Substitutions in a minibinder against a Micrococcales response regulator receiver domain-containing protein

Target sequence: MQMESTERRVAVIIEDDADIRHLLESVLTGAGFHVVATGNGLDGIAAVRTHDPLLTTLDVSMPGIDGLETARRIREFSPTHLVMISARTSEGDALRGLEAGADEYLTKPFRPRELRARIEAALRNPRAARSTL

Starting binder sequence: MNVFYKIYYKIKKAIGDDDEAIPYFYIIPDGGYVFEPPDPNSIDDLLELFAFLIELKSQTKDNKKLQSAAKKLLKEALKLLKEAKKKQ

Predicted starting complex, target first:
């Protein structure tokens, strides 16, 4: 018989596309998270402040405030494991995301199984030496 | 690698110009053209299908017929996902 400590795990999603938001919610719920989904950067920052999530996903291309600035503002107060999601695939874009505070940079299109695996790896070793993807 | 063109072509061939129900596809990435229909009881299979349909919608903005088909398929995939979650 195996005994395991269980914690309520909160994840915040910051994503303006409703279909992608639902996909991310489904993946994170399946990974055992209680999910708070938001549709813009300002609501996302507020949700991270309120809920102190273990994990936050952030779409770089949102209206109102850009994703790099959103990441910087989140890092002013939160150590959340921050996964940026972007249609931009260059090494320079990934480096800018990591410099803004992201722990991981994931390009679209992404596979749900790959995202799930990355999340599960991150949970085993939160904020340990996350390298550029 | 243009994995989306491979998936897009396979879906386009399967739906033709007919507005009938579109079969669900599961394509193995990395150049495999083997189709395995998603298991409607597998949340992981349904999520892969849902992600594919999101990209199909994104890649076909210039084609109203494919856009409409992608949106219909997304609604159906969502229904299957909800049903599969109820069984967990």
């Amino acid at each position: 018989m195996q005994m395991e400590s269980t914690e309520r795990r909160v994840a915040v999603i910051i994503e303006d596309d409703a279909d992608i938001r639902h996909l991310l919610e489904s993946v994170l719920t399946g990974a055992g998270f209680h999910v708070v989904a938001t549709g813009n950067g300002l609501d996302g920052i507020a949700a991270v402040r309120t809920h102190d999530p273990l994990l936050t996903t952030l779409d770089v291309s949102m209206p109102g405030i850009d994703g790099l600035e959103t990441a910087r503002r989140i890092r002013e107060f939160s150590p959340t494991h921050l996964v940026m999601i972007s249609a931009r695939t260059s090494e320079g874009d990934a480096l800018r995301g990591l410099e803004a505070g992201a722990d991981e940079y994931l390009t679209k299109p992404f596979r749900p199984r790959e995202l799930r695996a990355r999340i599960e790896a991150a949970l085993r070793n939160p904020r340990a030496a996350r390298s550029t993807l | 690698m243009n994995v989306f063109y491979k998936i897009y072509y396979k879906i386009k061939k399967a739906i033709g110009d007919d507005d009938e129900a579109i079969p669900y596809f599961y394509i193995i990435p990395d150049g495999g053209y083997v189709f395995e229909p998603p298991d409607p009881n597998s949340i992981d299979d349904l999520l892969e299908l849902f992600a594919f349909l999101i990209e199909l919608k994104s890649q076909t903005k210039d084609n109203k017929k494919l856009q409409s088909a992608a949106k219909k398929l997304l609604k159906e995939a969502l229904k299957l996902l909800k049903e599969a979650k109820k069984k967990q």

Every structure and binding effect described here was predicted by computation, and none was measured.

1. The first variant combined L47E, E48R and K85M, and predicted binding was far weaker than for the starting baseline. In binder helix 2, L47 had rested against target L23, S26, V27 and P112, while E48 formed a salt bridge with target R113. In helix 3, K85 had hydrogen-bonded to target S26. The variant had no reliable pose, plausibly because it put a charge on a greasy patch and set arginine against arginine.

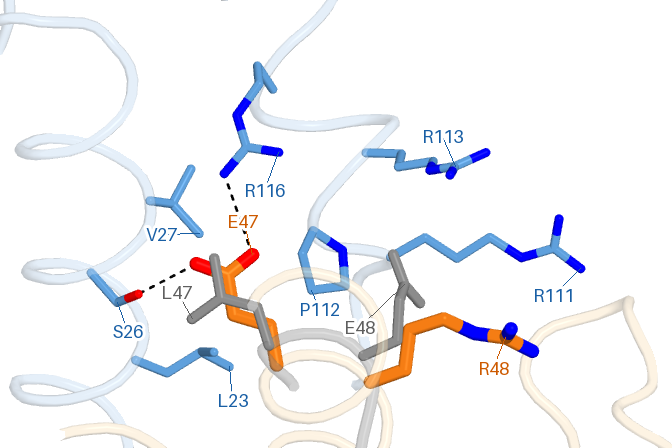
L47E and E48R near target L23, V27, P112 and R113, with old side chains gray, new ones orange and target residues blue. Each close-up shows one of several predicted models, with close polar atoms joined by dashes; a bond that most other predictions lack is treated as absent in the text.

2. With L47A and E48A, computed binding fell sharply, and the binder could not be placed with confidence. Alanine would give up most of L47's nonpolar contact, along with E48's salt bridge and hydrogen bond to the backbone of target R113. This suggested that at least one of these side chains was an anchor.

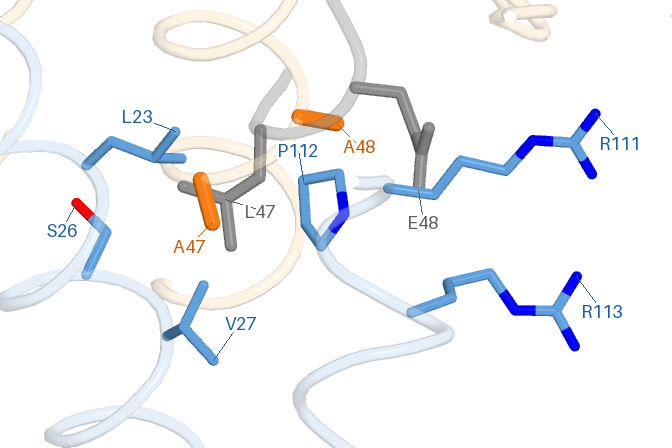
L47A and E48A near target L23, V27, P112 and R113.

3. Together, L47Q, A51F and I54E were predicted to be highly damaging. Along helix 2, A51 had sat against target L23 and P112, and I54 against target D19, I20 and L23. No dependable complex emerged. Polar groups at 47 and 54 probably suited this surface poorly, and a ring at 51 may not have fitted.

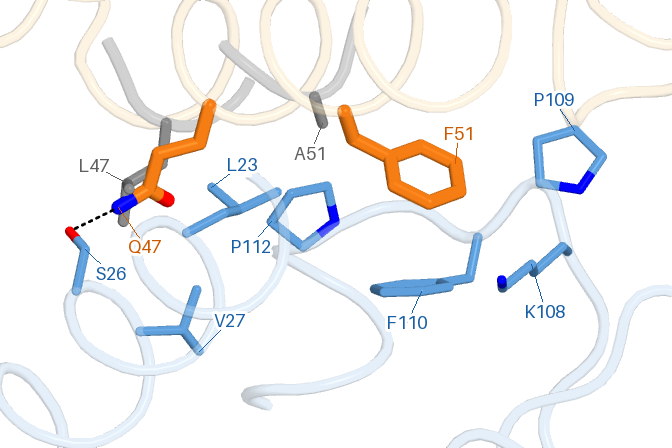
L47Q and A51F near target L23, V27, P109 and P112.

4. A variant carrying P29E, A51L and I54K was predicted to bind much worse. Binder P29 lay in a loop without lasting target contact. Lysine at 54 might have paired with target D19, but it replaced a branched hydrophobic group just as leucine added bulk at 51. The pose was too uncertain to separate these effects.

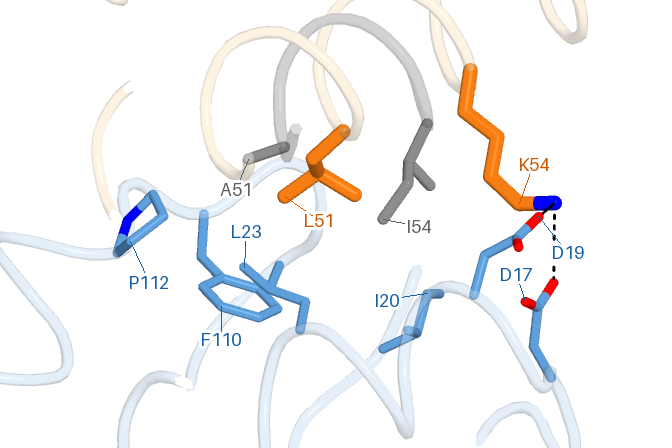
I54K and A51L near target D19, I20, L23 and P112.

5. Pairing A51L with L74F was expected to hurt badly, and gave no trustworthy pose. L74, in helix 3, had only grazed target D19, whereas A51 lay at the center of the interface. Crowding against target L23 and P112 was a reasonable explanation, although the phenylalanine could also have disturbed the binder.

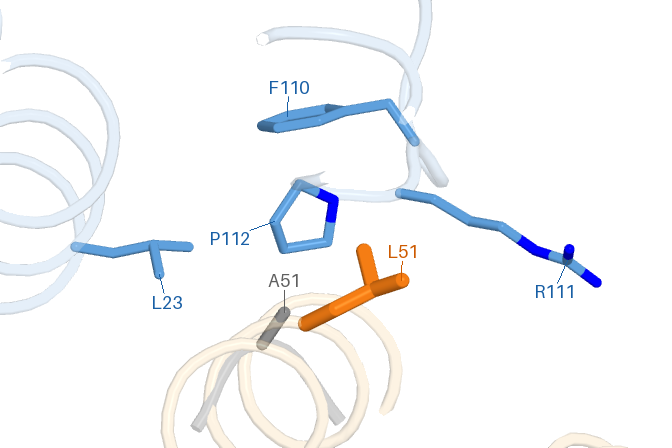
A51L near target L23, F110 and P112.

6. Predicted binding was much weaker with L47F, E48M and F50Y. F50, in helix 2, had lain against target H22 and L23, and tyrosine added a hydroxyl to that ring. Position 47 grew bulkier, and position 48 lost the charge that complemented target R113. With no settled pose, any of these could have been responsible.

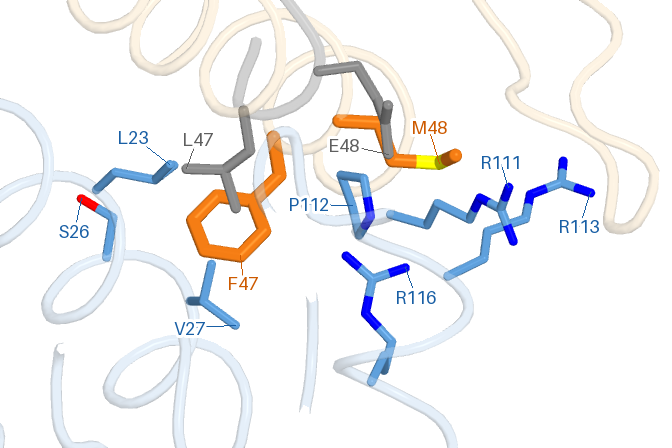
L47F and E48M near target L23, V27, P112 and R113.

7. Substituting F50A and A51R sent computed binding far down and left the pose unresolved. The pair removed the ring covering target H22 and L23 and put a long, charged side chain where a methyl group had met target L23 and P112. Both changes probably worked against close nonpolar contact.

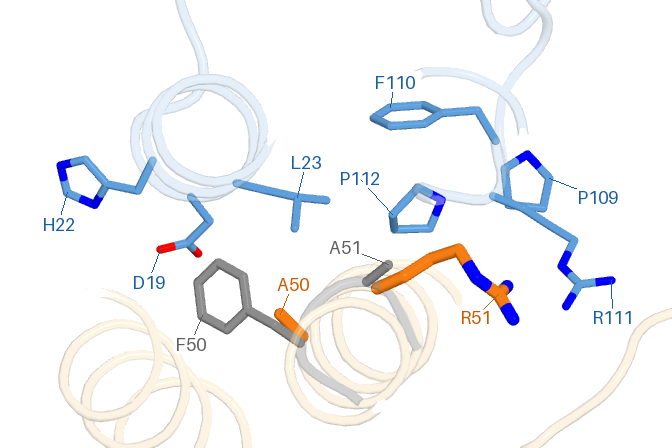
A51R and F50A near target H22, L23 and P112.

8. On its own, I54M was predicted to be severely damaging, with no credible pose. Methionine is hydrophobic too, but it is unbranched and more flexible than isoleucine. Shape therefore seemed to matter against target D19, I20 and L23.

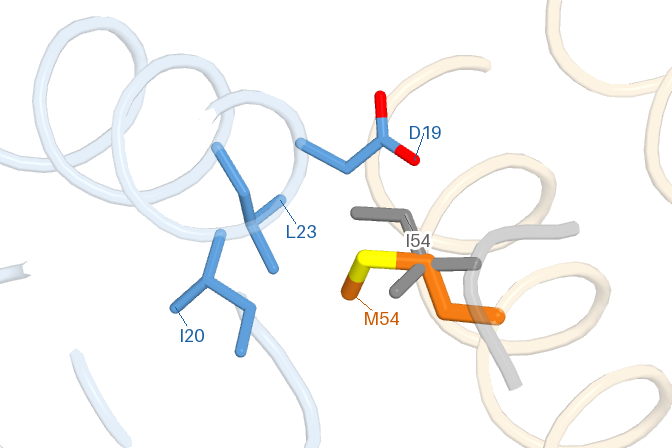
I54M near target D19, I20 and L23.

9. The variant with P29E and I54Y was predicted to bind worse. Y54 kept contact with target D19 and I20 and added a hydrogen bond to target D17, while E29 only brushed target R111. However, position 54 no longer reached target L23, and binder F50 lost target H22. The new polar bond apparently did not make up for the lost packing.

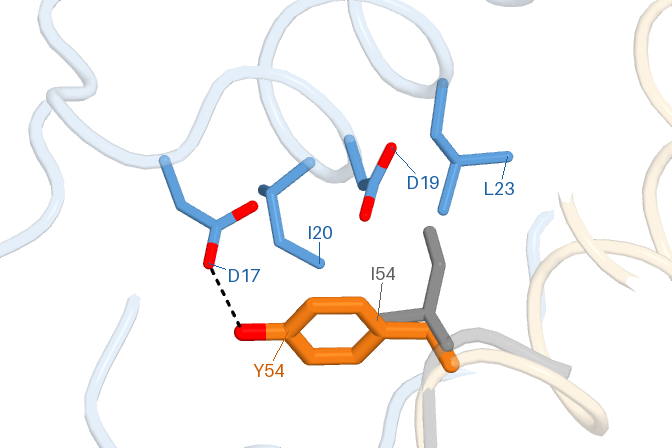
I54Y near target D17, D19, I20 and L23.

10. L47I alone was predicted to be tolerated, with essentially no change. Isoleucine still met target S26, V27 and P112, though no longer L23, so a similarly sized aliphatic group seemed sufficient. The starting design remained the baseline.

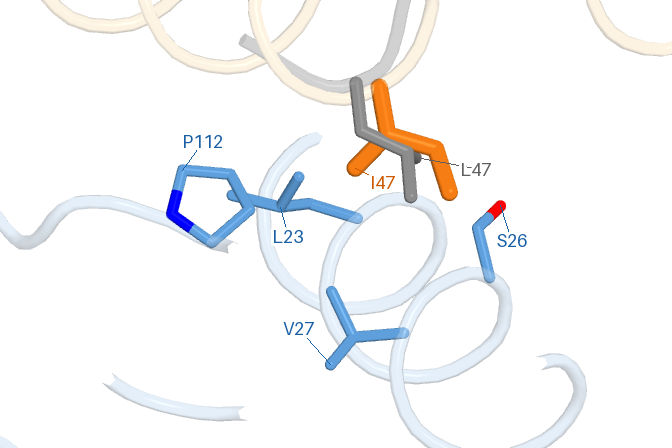
L47I near target L23, S26, V27 and P112.

11. When L47I was combined with K85F, predicted binding was stronger. I47 made the same contacts as before, while position 85 traded its hydrogen bond to target S26 for a ring lying across target S26, T29 and G30. Since L47I alone had been neutral, the gain probably came from F85, whose flat face suits a helix surface with small side chains. Both substitutions entered the baseline.

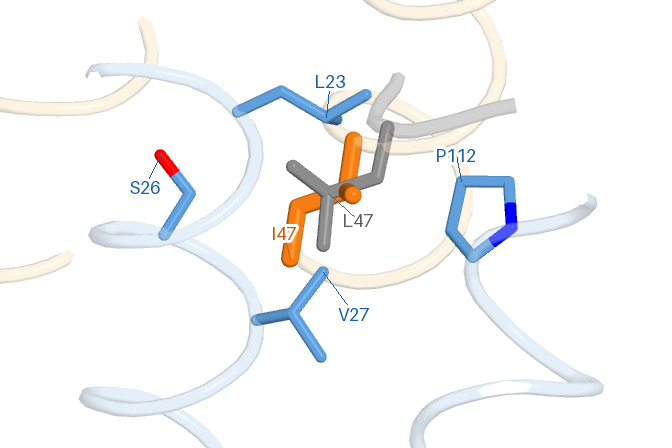
L47I near target L23, S26, V27 and P112.

12. Computed binding went down with I47V, E55G and F85L. V47 kept the same partners, but glycine in helix 2 lost E55's contact with target P109, and L85 no longer reached target G30. Binder Q88 gained a hydrogen bond to the backbone of target T29, which apparently did not offset the reduced coverage or glycine's tendency to loosen a helix.

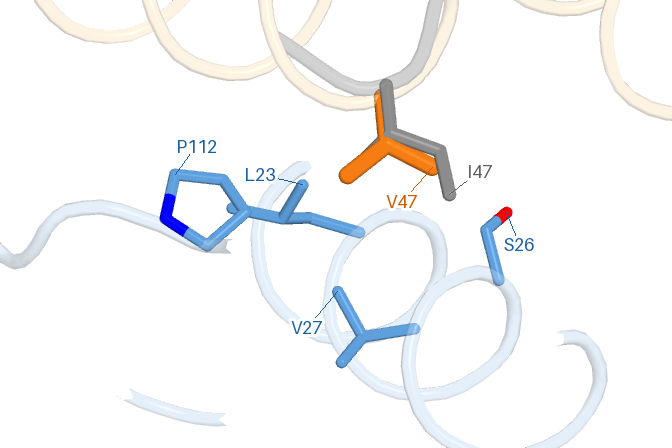
I47V near target L23, S26, V27 and P112.

13. I15A was predicted to be advantageous and was carried into the baseline. Neither side chain at this helix 1 position made steady contact with the target, so the contacts did not explain the gain.

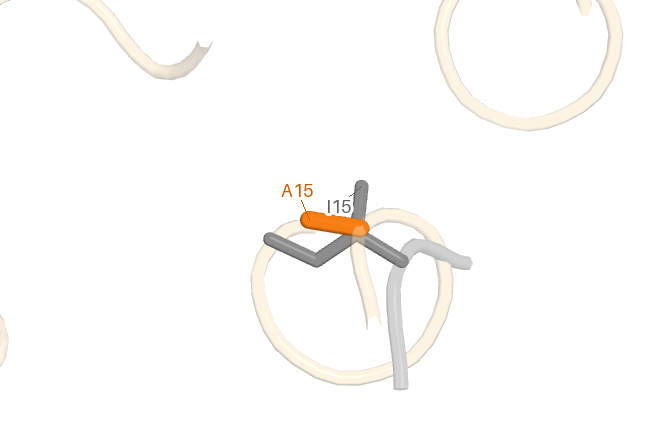
I15A, with the old binder laid onto the new pose and no target residue close enough to draw.

14. The combination of F25L, Y26K and D44S was expected to hurt. In a binder loop, position 25 stayed clear of the target, while K26 lost the contact Y26 had made with target R111. In helix 2, S44 exchanged a salt bridge with target R116 for a hydrogen bond to target R113. Either loss along this arginine-rich edge could have contributed.

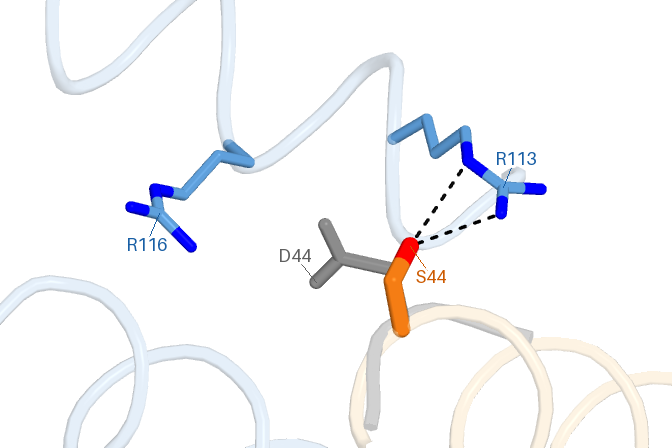
D44S near target R113 and R116.

15. With E48Q, L74I and L81N, predicted binding was weaker. Q48 still lay against target P112 and R113 but lost both the salt bridge and the backbone hydrogen bond to R113. In helix 3, I74 made fuller contact with target D19, while N81 barely reached target S26, which L81 had pressed against. The missing charge was a likely cause, though it was not tested alone.

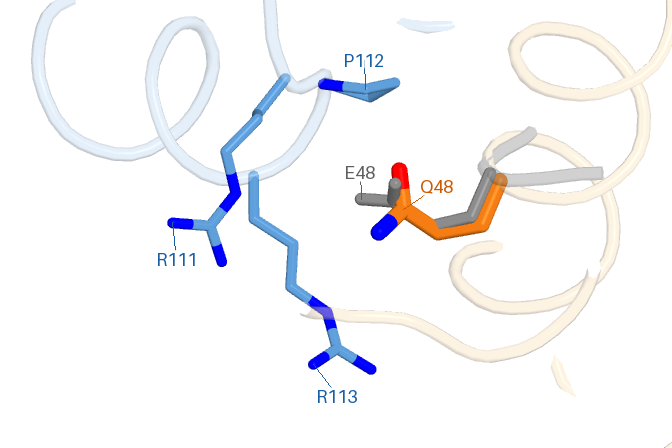
E48Q near target R111, P112 and R113.

16. A variant with K57R, S58D and L81I was predicted to bind better and became the baseline. In helix 2, K57 had formed a salt bridge with target D19, and arginine's broader charged group engaged both target D17 and D19. D58 made no lasting contact, and I81 touched target S26 more lightly than leucine had. The added bridge offered the simplest explanation, but no variant isolated it.

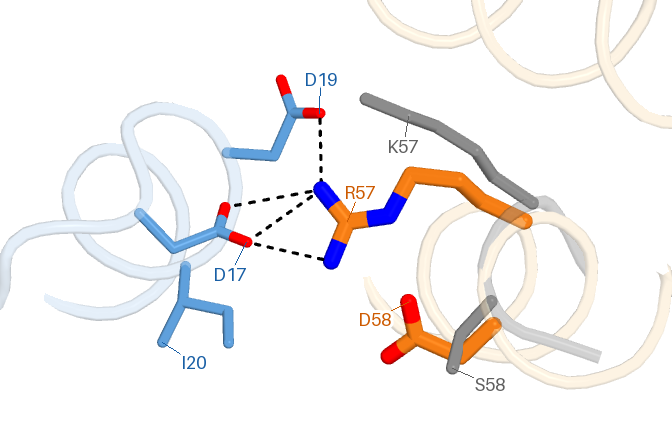
K57R and S58D near target D17, D19 and I20.

17. L53A with A77T lowered computed binding. Neither position, in helices 2 and 3 respectively, held a steady target contact before or after, yet binder Y26 lost its contact with target R111. Altered packing within the binder may have shifted that loop.

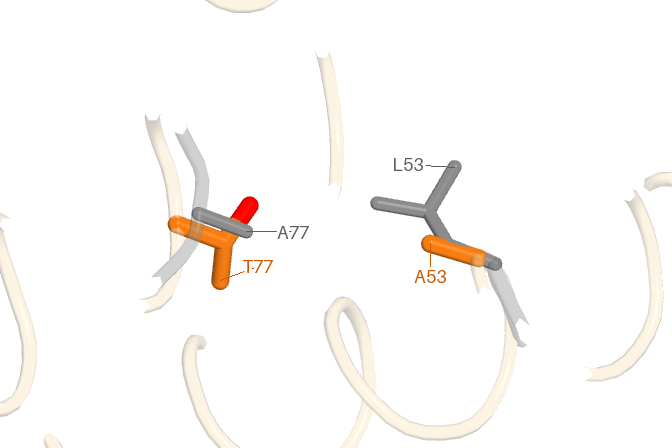
L53A and A77T, with no target residue close enough to draw.

18. K10R and K87L left predicted binding about the same and were not kept. These positions, in helices 1 and 3, did not engage the target with either the old or the new side chains.

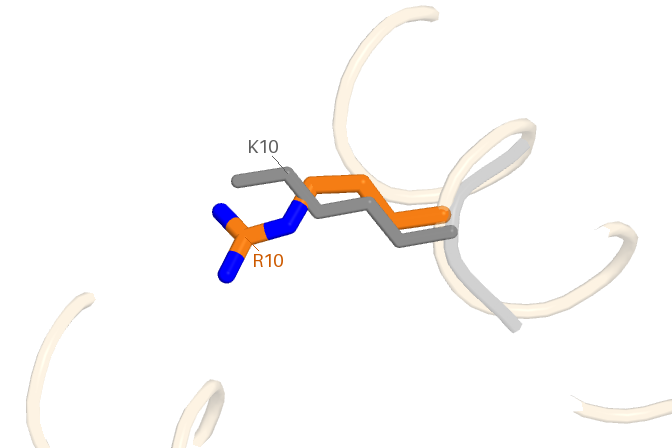
K10R, with no target residue close enough to draw.

19. V34D was predicted to be neutral, and the baseline stood. This loop position had no steady target contact as valine or aspartate, so the new charge presumably had little to act on.

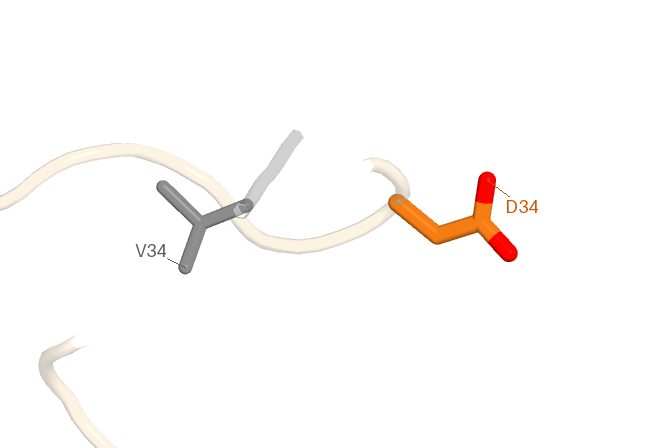
V34D, with the old binder laid onto the new pose and no target residue close enough to draw.

The best design was variant 16, which carried I15A, L47I, K57R, S58D, L81I and K85F. It was predicted to bind far better than the starting design, with a confidently modelled interface.

Final binder sequence: MNVFYKIYYKIKKAAGDDDEAIPYFYIIPDGGYVFEPPDPNSIDDLIELFAFLIELRDQTKDNKKLQSAAKKLLKEALKLIKEAFKKQ

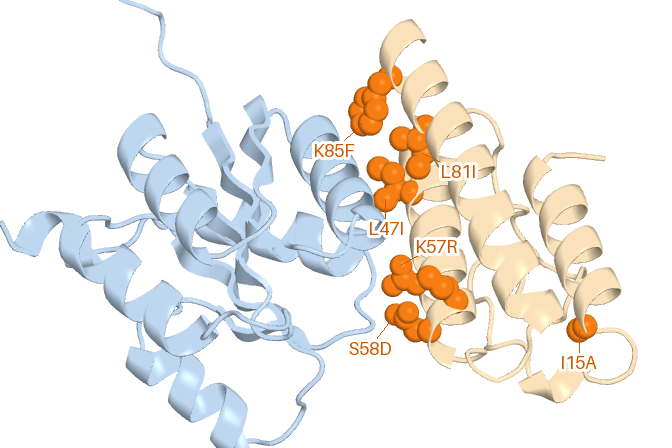
The final complex, with the target pale blue, the binder pale orange and side chains that differ from the start as orange spheres.

For this target, the predictions favored a binder helix with a closely fitted nonpolar face over target I20, H22, L23, V27 and P112. That meant leucine or isoleucine at binder position 47, phenylalanine at 50, a small alanine at 51 and isoleucine at 54, where even methionine was poorly tolerated. They also favored complementary charges on either side: binder D45 and E48 toward target R113, with E48 also reaching target R111, and binder R57 toward target D17 and D19. At the rim, the preferred design laid binder F85 across target S26, T29 and G30, Y26 against target R111 and E55 against target P109.

The predictions disfavored variants that put polar or charged groups into the nonpolar face, enlarged position 51, removed the acid at 48 or traded packing for a hydrogen bond. Most of that evidence came from combined substitutions, so it is less certain for any single position. Residues without target contact also called for care, since changing them could raise or lower predicted binding.